Target, a bacterial transposase: MSRLGRPSKYSDEFKRDAVELVFSTGRPINQVARELGLSHETLRNWVRAAKQQAEVGDGAEAEAADKDAELARLRKRVAELETEKEILRKAAAYFAQEMDR

Starting antibody Fv: VH: QITLKESGPTLVKPTQTLTLTCTVSGFSLTDYMIHWIRQPPGKALEWLGVIARLGFTYYNAAFMSRLTITKDNSKNQVVLTMNNMDPVDTATYYCARNKPLSIEPAYWGQGTLVTVSS VL: DIQMTQSPSSLSASVGDRVTITCKASQDIEDDLAWYQQKPGKAPKLLIYDADTRATGVPDRFSGSGYGTDFTFTISSLQPEDIATYFCQQVYNSTHTFGQGTKLEIK

Predicted structure:
Amino acid sequence: MSRLGRPSKYSDEFKRDAVELVFSTGRPINQVARELGLSHETLRNWVRAAKQQAEVGDGAEAEAADKDAELARLRKRVAELETEKEILRKAAAYFAQEMDR
Amino acid sequence: QITLKESGPTLVKPTQTLTLTCTVSGFSLTDYMIHWIRQPPGKALEWLGVIARLGFTYYNAAFMSRLTITKDNSKNQVVLTMNNMDPVDTATYYCARNKPLSIEPAYWGQGTLVTVSS
Amino acid sequence: DIQMTQSPSSLSASVGDRVTITCKASQDIEDDLAWYQQKPGKAPKLLIYDADTRATGVPDRFSGSGYGTDFTFTISSLQPEDIATYFCQQVYNSTHTFGQGTKLEIK
Repeated sequence: MSRLGRPSKYSDEFKRDAVELVFSTGRPINQVARELGLSHETLRNWVRAAKQQAEVGDGAEAEAADKDAELARLRKRVAELETEKEILRKAAAYFAQEMDR
Repeated sequence: QITLKESGPTLVKPTQTLTLTCTVSGFSLTDYMIHWIRQPPGKALEWLGVIARLGFTYYNAAFMSRLTITKDNSKNQVVLTMNNMDPVDTATYYCARNKPLSIEPAYWGQGTLVTVSS
Repeated sequence: DIQMTQSPSSLSASVGDRVTITCKASQDIEDDLAWYQQKPGKAPKLLIYDADTRATGVPDRFSGSGYGTDFTFTISSLQPEDIATYFCQQVYNSTHTFGQGTKLEIK
């Protein structure tokens, strides 16, 4: 059995990237959904699911001033920047295809 | 500990440009958006604008012609610039950070009062 | 472009009373509405987000409801420390408009 029940036609990576696009750009959910070819309700449900998981981990937000904690944070930030770059590349590709008509 | 602190001049003359700096600590500006909100004495909150994690900006239409928000992630600073100040712009100015996976300003600075007068 | 209209603009109530404040949006904002408490001389404090979800540490007497254009904020039993101005805010579009506020006082 999958953790999510029945299979989705969208990968977990794509769902995560779509949610990240909303919060990294600050665009409204309906605009991001339109840009990605999703229904508004689909993207909103993915955002809601991500919020529920984040609430489980909410108590660990504070960052230490310790240099070891800083190193871990920097490594995580590098990984996140690579992801944001890829999200923007995908969004730009969608826009280029939509606009070339 | 998450902190935001607004700094800049407390007195500005009419027609001058206001520059306020929001200095943050306890989090990275690559992870969160920063709102600017103001409140004239005894009046309602006015949302001015926001800068998102990737640097996209959105402004209240009433202010967008004279308002600019920029940031420097490495300095932990977000800068509000508002041109052509007028006495009606006298207000306490706040910067604020969202919660994870939410838009709403949840962590607020103490605010700074800016008075616009001769 | 989305206007938020609060009612009433001011309100007096006694300790123990049920207090209700409403907020109307000029267009459908689904449940993308937040409520804030602001005490004199202090920055606002987020109480409710997503129309009905209490922020961490907010007492159970505070609640919100609504969807679309009409929203309600309720204090089930008013306490002396609840004297404040209350604001709603929409976060549906890329601009995040506040309501004009409701000043709550003790009779």

The site is mostly helical and centres on target Phe23, Ser24 and Thr25 and the loop that follows them, Gly26 to Pro28. The antibody's heavy chain (HC) places CDR-H2 against target Ser24 to Gly26, and CDR-H3 against target Phe23, Ala50 and Lys51. The light chain (LC) touches target Pro28 and pairs acidic side chains with target Arg44 and Lys51. Numbering is sequential along each chain and follows no antibody convention.

All structures and effects described here come from computation, not from experiment. Each mutant is built on and compared with the parent, meaning the best design up to that point.

HC Tyr32→His replaces a CDR-H1 residue that hydrogen-bonds to target Glu61. The modelled interface deteriorates, and the parent stays. Histidine finds no stable partner, probably because it is too short to reach the glutamate. CDR-H3 also adjusts, with HC Lys99 gaining a salt bridge to target Glu55 and HC Leu101 trading target Lys51 for Ala54.

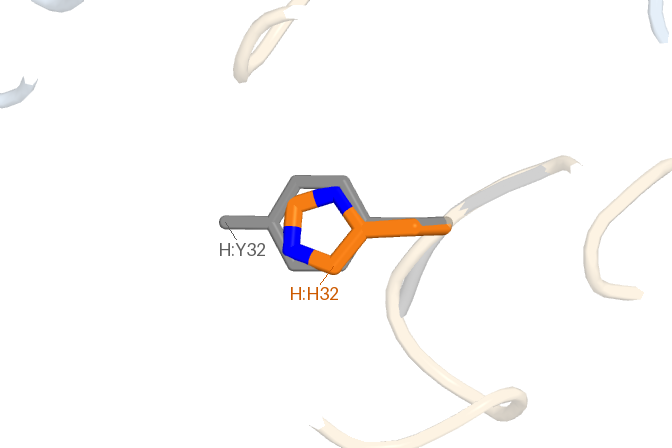
HC Tyr32→His, with the parent laid onto the new pose and no target residue near enough to draw; close-ups show the old side chain in gray, the new in orange and the target in blue. Dashes in these pictures mark polar contacts in a single prediction; the text goes by what most predictions agree on, which may be fewer bonds.

HC Leu101→Tyr alters the CDR-H3 residue lying against target Phe23, Ala50 and Lys51. The modelled interface improves, and this mutant becomes the parent. Tyrosine keeps those contacts and adds target Val19 and Ala54. Its broad ring seems to cover this largely nonpolar helical surface more fully than leucine can.

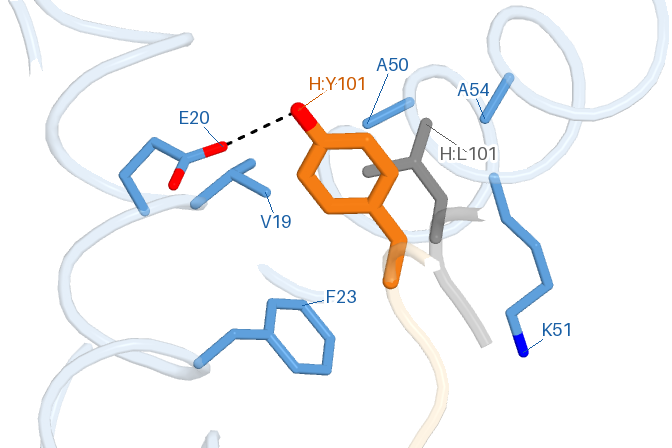
HC Leu101→Tyr with target Val19, Glu20, Phe23, Ala50, Lys51 and Ala54.

HC Tyr101→Met exchanges that ring, which spans the patch from target Val19 to Ala54, for a flexible chain. The modelled interface deteriorates sharply, so tyrosine is kept. Methionine still meets target Phe23, Ala50 and Ala54, but loses Val19 and Lys51, and the pose shifts. Taken with leucine, this suggests that the patch needs aromatic size and shape as well as hydrophobicity.

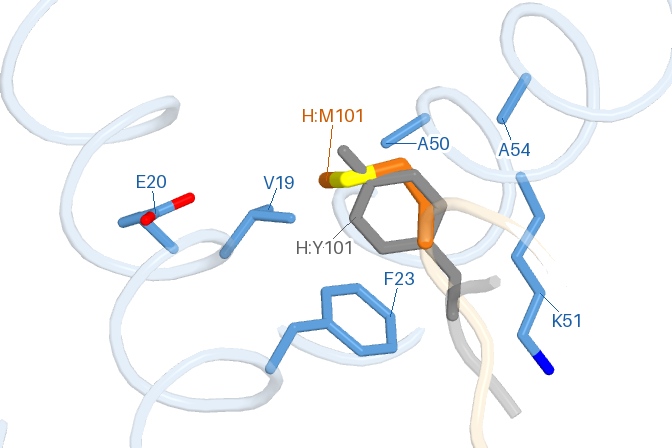
HC Tyr101→Met with target Val19, Glu20, Phe23, Ala50, Lys51 and Ala54.

HC Arg53→Ala trims a CDR-H2 residue that forms a salt bridge with target Glu20, rests on target Ser24 and shares a backbone hydrogen bond with that serine. The modelled interface is essentially unchanged, and arginine stays. Alanine loses the salt bridge but preserves the contacts with Ser24, while HC Met33 meets target Phe23 and LC Tyr49 meets target Lys51. The charge pair may contribute little, or the new packing may offset its loss.

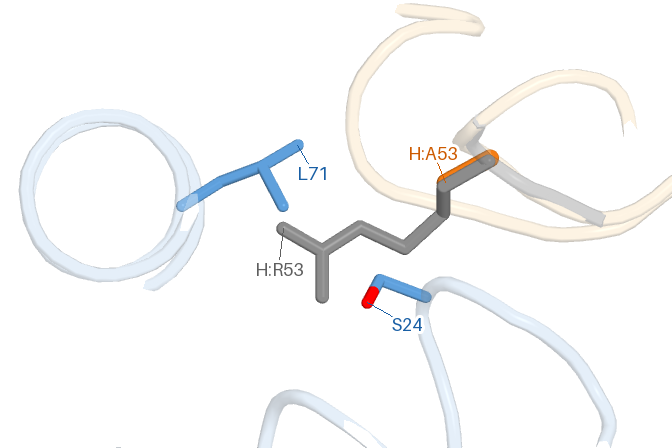
HC Arg53→Ala with target Ser24 and Leu71, the parent laid onto the new pose.

In HC Tyr58→Asp, the original CDR-H2 tyrosine lies over target Thr25 and Gly26 and hydrogen-bonds to the Thr25 backbone. A large deterioration of the modelled interface follows, and the mutation is dropped. Aspartate only grazes Gly26, and a new salt bridge from HC Lys99 to target Asp58 does not compensate. A short carboxylate probably supplies neither the ring's packing surface nor the hydroxyl's reach to the backbone.

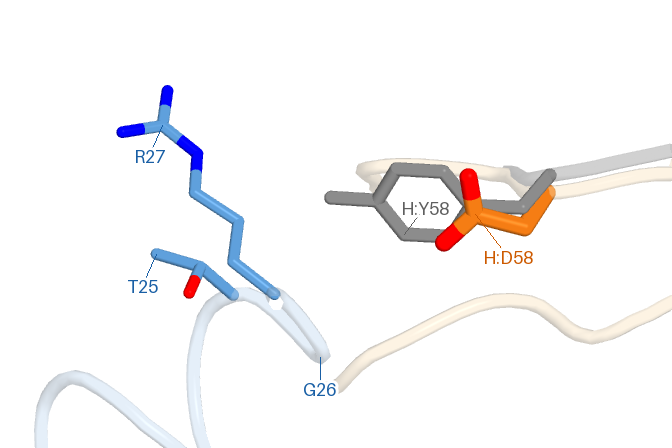
HC Tyr58→Asp beside target Thr25, Gly26 and Arg27.

HC Ala52→Asp/HC Tyr58→His/LC Glu30→Gln/LC Ser94→Phe involves both chains. In the parent, HC Ala52 touches target Thr25, HC Tyr58 holds target Thr25 and Gly26, LC Glu30 bonds to target His40 and Arg44, and LC Ser94 rests on target Pro28. The modelled interface deteriorates severely, and none of these mutations is kept. The antibody cannot be placed reliably, so its new contacts are unknown. Added charge beside Thr25, crowding at Pro28 and a lost salt bridge to Arg44 are plausible causes, but no single mutation can be blamed.

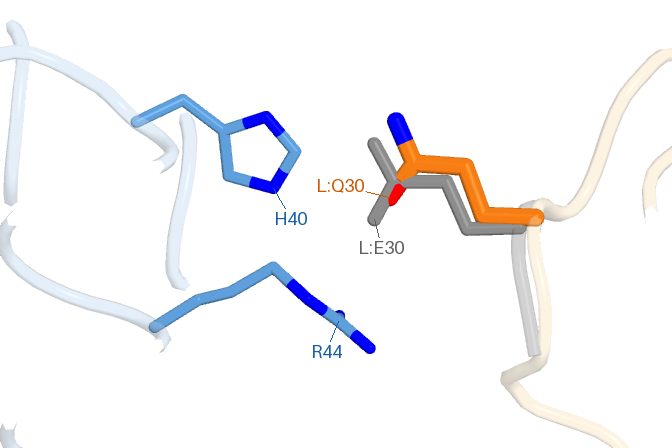
LC Glu30→Gln with target His40 and Arg44, the mutant laid onto the parent's pose.

HC Thr30→Pro falls at a CDR-H1 position with no lasting target contact. The modelled interface holds level, and the parent is retained. Proline does not engage the target either, which likely explains the tolerance, although HC Met33 and HC Arg53 now touch target Phe23.

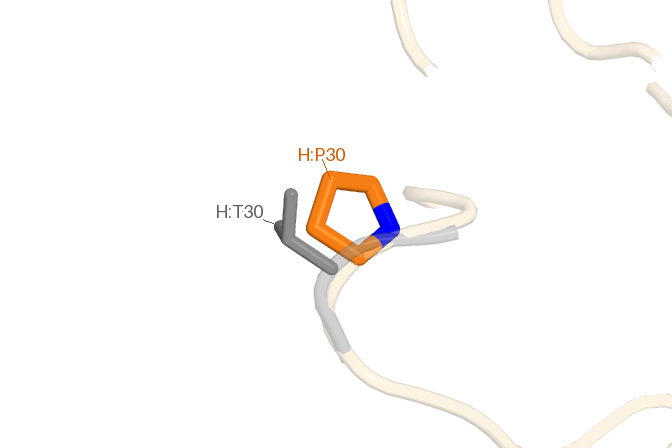
HC Thr30→Pro, with the parent laid onto the new pose and no target residue close enough to show.

HC Asp31→Asn removes the charge from the neighbouring residue, which also lacks a stable partner in this parent. There is no appreciable change in the modelled interface, and aspartate stays. The pose shifts, but asparagine remains unengaged, suggesting that this charge matters little.

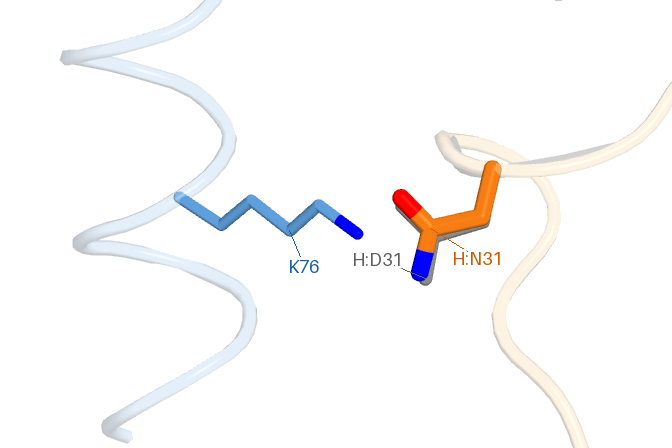
HC Asp31→Asn near target Lys76, the parent laid onto the new pose.

HC Ile103→Phe enlarges a CDR-H3 residue that touches only target Phe23. The modelled interface improves, and the mutation is carried forward. Phenylalanine reaches target Val22 and Gly26 as well as Phe23, while HC Met33 settles against target Phe23 and LC Tyr49 against target Lys51. The flat ring probably fills the space at the end of the target helix better than branched isoleucine does.

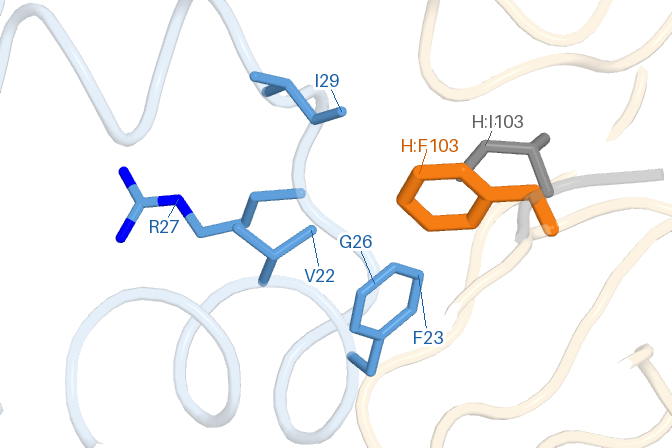
HC Ile103→Phe among target Val22, Phe23, Gly26, Arg27 and Ile29.

HC Arg53→Gln puts a neutral amide in place of the arginine that contacts target Glu20 and Ser24. The modelled interface stays about the same, so the parent stands. Glutamine lies against target Phe23 and Ser24 and keeps the backbone hydrogen bond. As with alanine, the salt bridge appears dispensable.

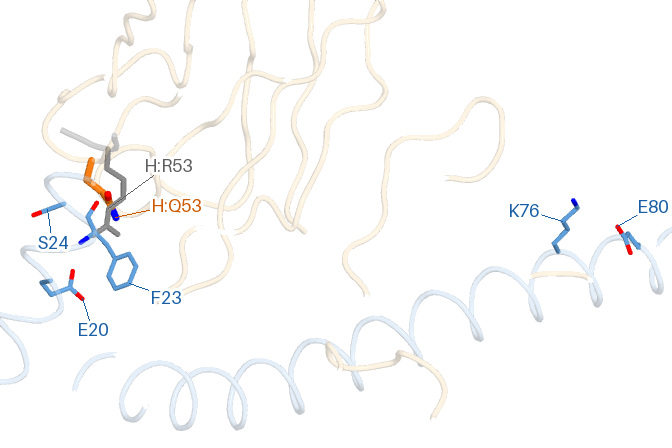
HC Arg53→Gln with target Glu20, Phe23, Ser24, Lys76 and Glu80.

LC Asn93→Ser shortens a CDR-L3 residue that just brushes target Pro28. This leaves the modelled interface much as it was, and the mutant is not adopted. Serine makes the same glancing contact, as might be expected at the rim of the site.

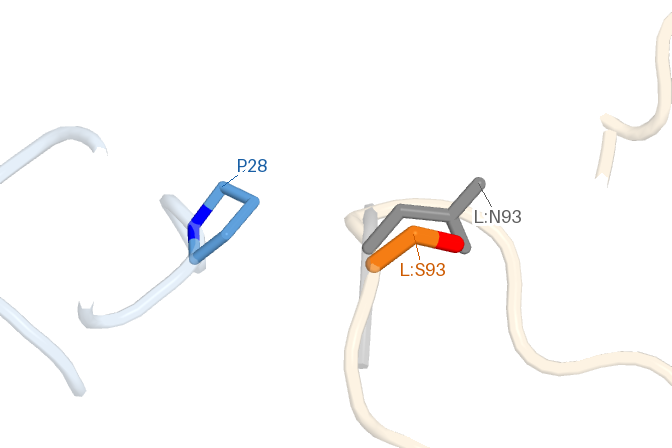
LC Asn93→Ser beside target Pro28.

HC Asn98→Pro/HC Ser102→His/LC Asn93→Ser/LC Thr95→Val combines that mutation with others in CDR-H3 and CDR-L3. HC Ser102 hydrogen-bonds to target Lys51 in the parent, LC Asn93 skims target Pro28, and the remaining two have no stable contact. The modelled interface improves, and all four pass into the new parent.

HC His102 now leans on target Lys51, LC Ser93 still skims Pro28, and HC Pro98 and LC Val95 remain unengaged. Elsewhere, HC Phe103 reaches target Ile29, HC Leu54 reaches target Leu88, and LC Asp32 pairs with target Arg44. The salt bridge from HC Lys99 to target Glu55 is lost, as is the packing of LC Tyr49 on Lys51. The loops may be seated better, but the credit cannot be divided, beyond noting that LC Asn93→Ser is neutral alone.

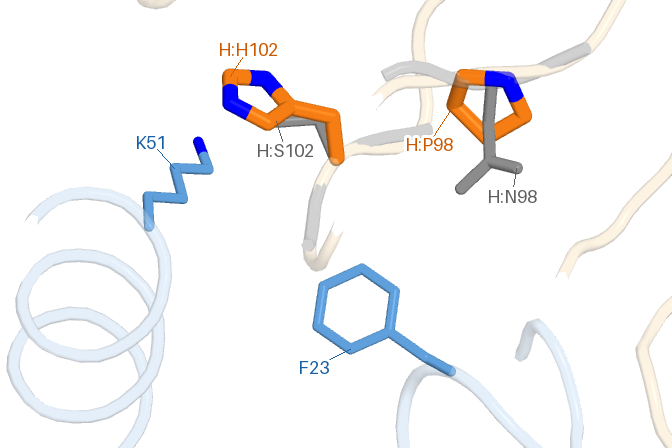
HC Ser102→His and HC Asn98→Pro with target Phe23 and Lys51.

HC Arg53→Pro replaces an arginine that in this parent pairs with target Glu20 and lies against Phe23 and Ser24. The modelled interface neither improves nor deteriorates appreciably, and arginine remains. Proline keeps the packing without the salt bridge. Contacts of HC Asp31 with target Arg77, HC Leu54 with target Leu88 and LC Asp32 with target Arg44 disappear, while HC Lys99 regains target Glu55. Contact with Ser24, common to every residue tried here, may be all this position needs.

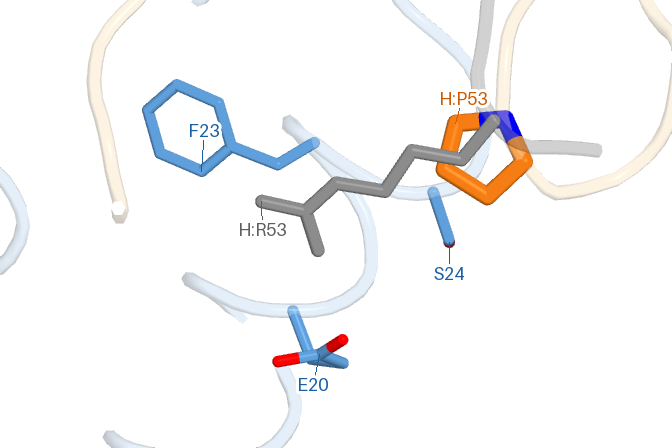
HC Arg53→Pro with target Glu20, Phe23 and Ser24.

HC Ala52→Tyr/HC Arg53→Tyr/HC Leu54→His/LC Ser94→Phe introduces rings around the target loop. The original HC residues contact target Glu20, Phe23 to Thr25 and Leu88, and LC Ser94 touches target Pro28. The modelled interface deteriorates greatly, and the set is discarded.

In a shifted pose, HC Tyr52 meets target Ser24 and Gly26, HC Tyr53 meets target Phe23 and Ser24, HC His54 bonds to the Ser24 backbone, and LC Phe94 lies on target Gly26 and Arg27. HC Tyr58 loses target Gly26, and HC Phe103 loses target Ile29. The combined bulk probably pushes the antibody out of its close fit, though no mutation is isolated.

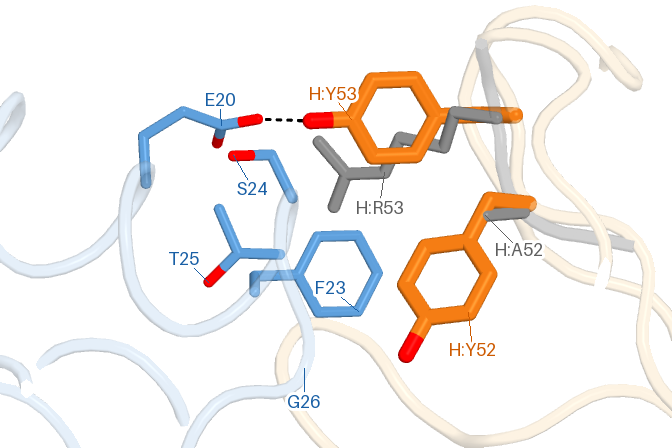
HC Arg53→Tyr and HC Ala52→Tyr with target Glu20 and Phe23 to Gly26, the parent laid onto the new pose.

HC Ile34→Val/HC Pro98→Asn/HC Pro100→Lys/HC Phe103→Lys mainly concerns CDR-H3. HC Ile34 and Pro98 have no lasting target contact, HC Pro100 grazes target Lys51 and Ala54, and HC Phe103 covers target Val22, Phe23, Gly26 and Ile29. Here the modelled interface deteriorates, and the parent is kept. HC Lys103 retains Phe23 and bonds to the backbone of target Arg27 but gives up the other packing, while HC Lys100 only brushes target Glu20 and Ala54. The LC also loses some contact with target Arg44. Replacing a ring with a charge on a nonpolar patch is a likely cause, although the other mutations may contribute.

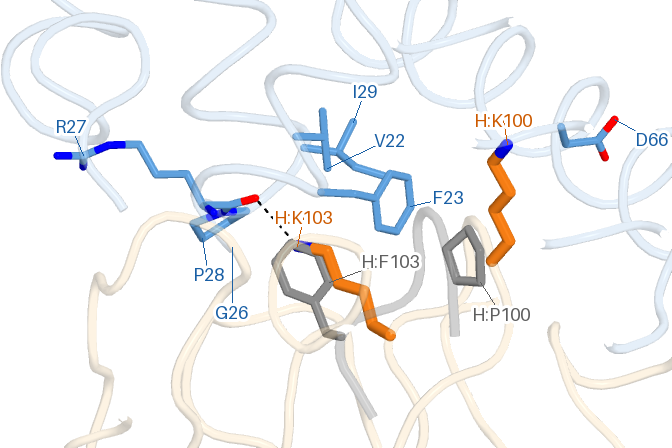
HC Phe103→Lys and HC Pro100→Lys with target Val22, Phe23 and Gly26 to Ile29.

HC Asp31→Glu lengthens a side chain that now forms a salt bridge with target Arg77. The modelled interface is effectively unaltered, and the mutation is not kept. Glutamate has no steady partner, while HC Lys99 again pairs with target Glu55. As with asparagine, the result suggests that little depends on this position.

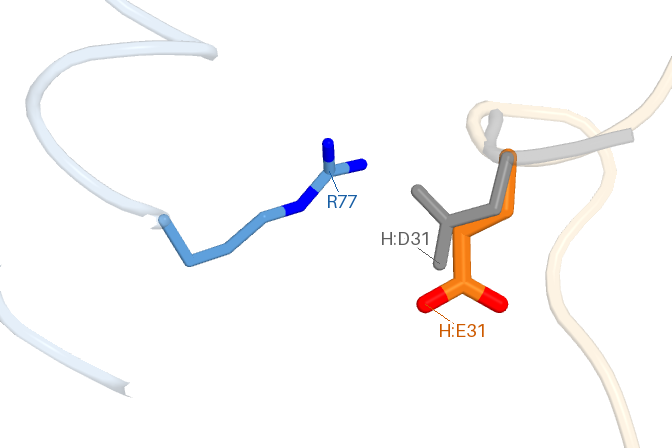
HC Asp31→Glu near target Arg77.

The best design carries HC Asn98→Pro/Leu101→Tyr/Ser102→His/Ile103→Phe and LC Asn93→Ser/Thr95→Val. Its modelled interface is greatly improved over the start and is predicted with confidence.

Final Fv: VH: QITLKESGPTLVKPTQTLTLTCTVSGFSLTDYMIHWIRQPPGKALEWLGVIARLGFTYYNAAFMSRLTITKDNSKNQVVLTMNNMDPVDTATYYCARPKPYHFEPAYWGQGTLVTVSS VL: DIQMTQSPSSLSASVGDRVTITCKASQDIEDDLAWYQQKPGKAPKLLIYDADTRATGVPDRFSGSGYGTDFTFTISSLQPEDIATYFCQQVYSSVHTFGQGTKLEIK

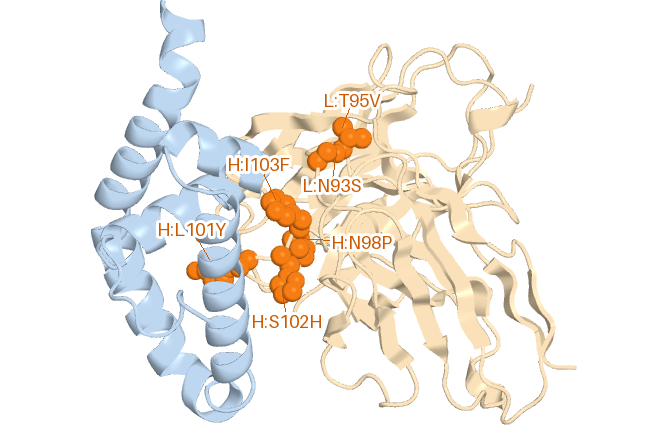
The final complex, with the target pale blue, the antibody pale orange and side chains that differ from the start as orange spheres.

The predictions favor aromatic side chains around target Phe23. Tyrosine at HC 101 spans target Val19, Phe23, Ala50, Lys51 and Ala54, and in the final model also hydrogen-bonds to target Glu20. Phenylalanine at HC 103 extends the cover to target Val22, Gly26 and Ile29, and tyrosine at HC 58 holds target Thr25 and Gly26. Single mutations support each of these choices. The final model also sets acidic LC residues 30 to 32 and 50 against target Arg44, Arg48 and Lys51, though these are not tested singly, and HC Pro98, HC His102 and LC Val95 are supported only as part of a group.

HC 30, 31 and 53 and LC 93 tolerate the single mutations tried but gain nothing from them. The predictions disfavor aliphatic residues in place of the rings at HC 101 and 103, aspartate at HC 58 and histidine for HC Tyr32. On the weaker evidence of combined mutants, they also favor keeping HC 52 and LC 94 small and HC 103 uncharged.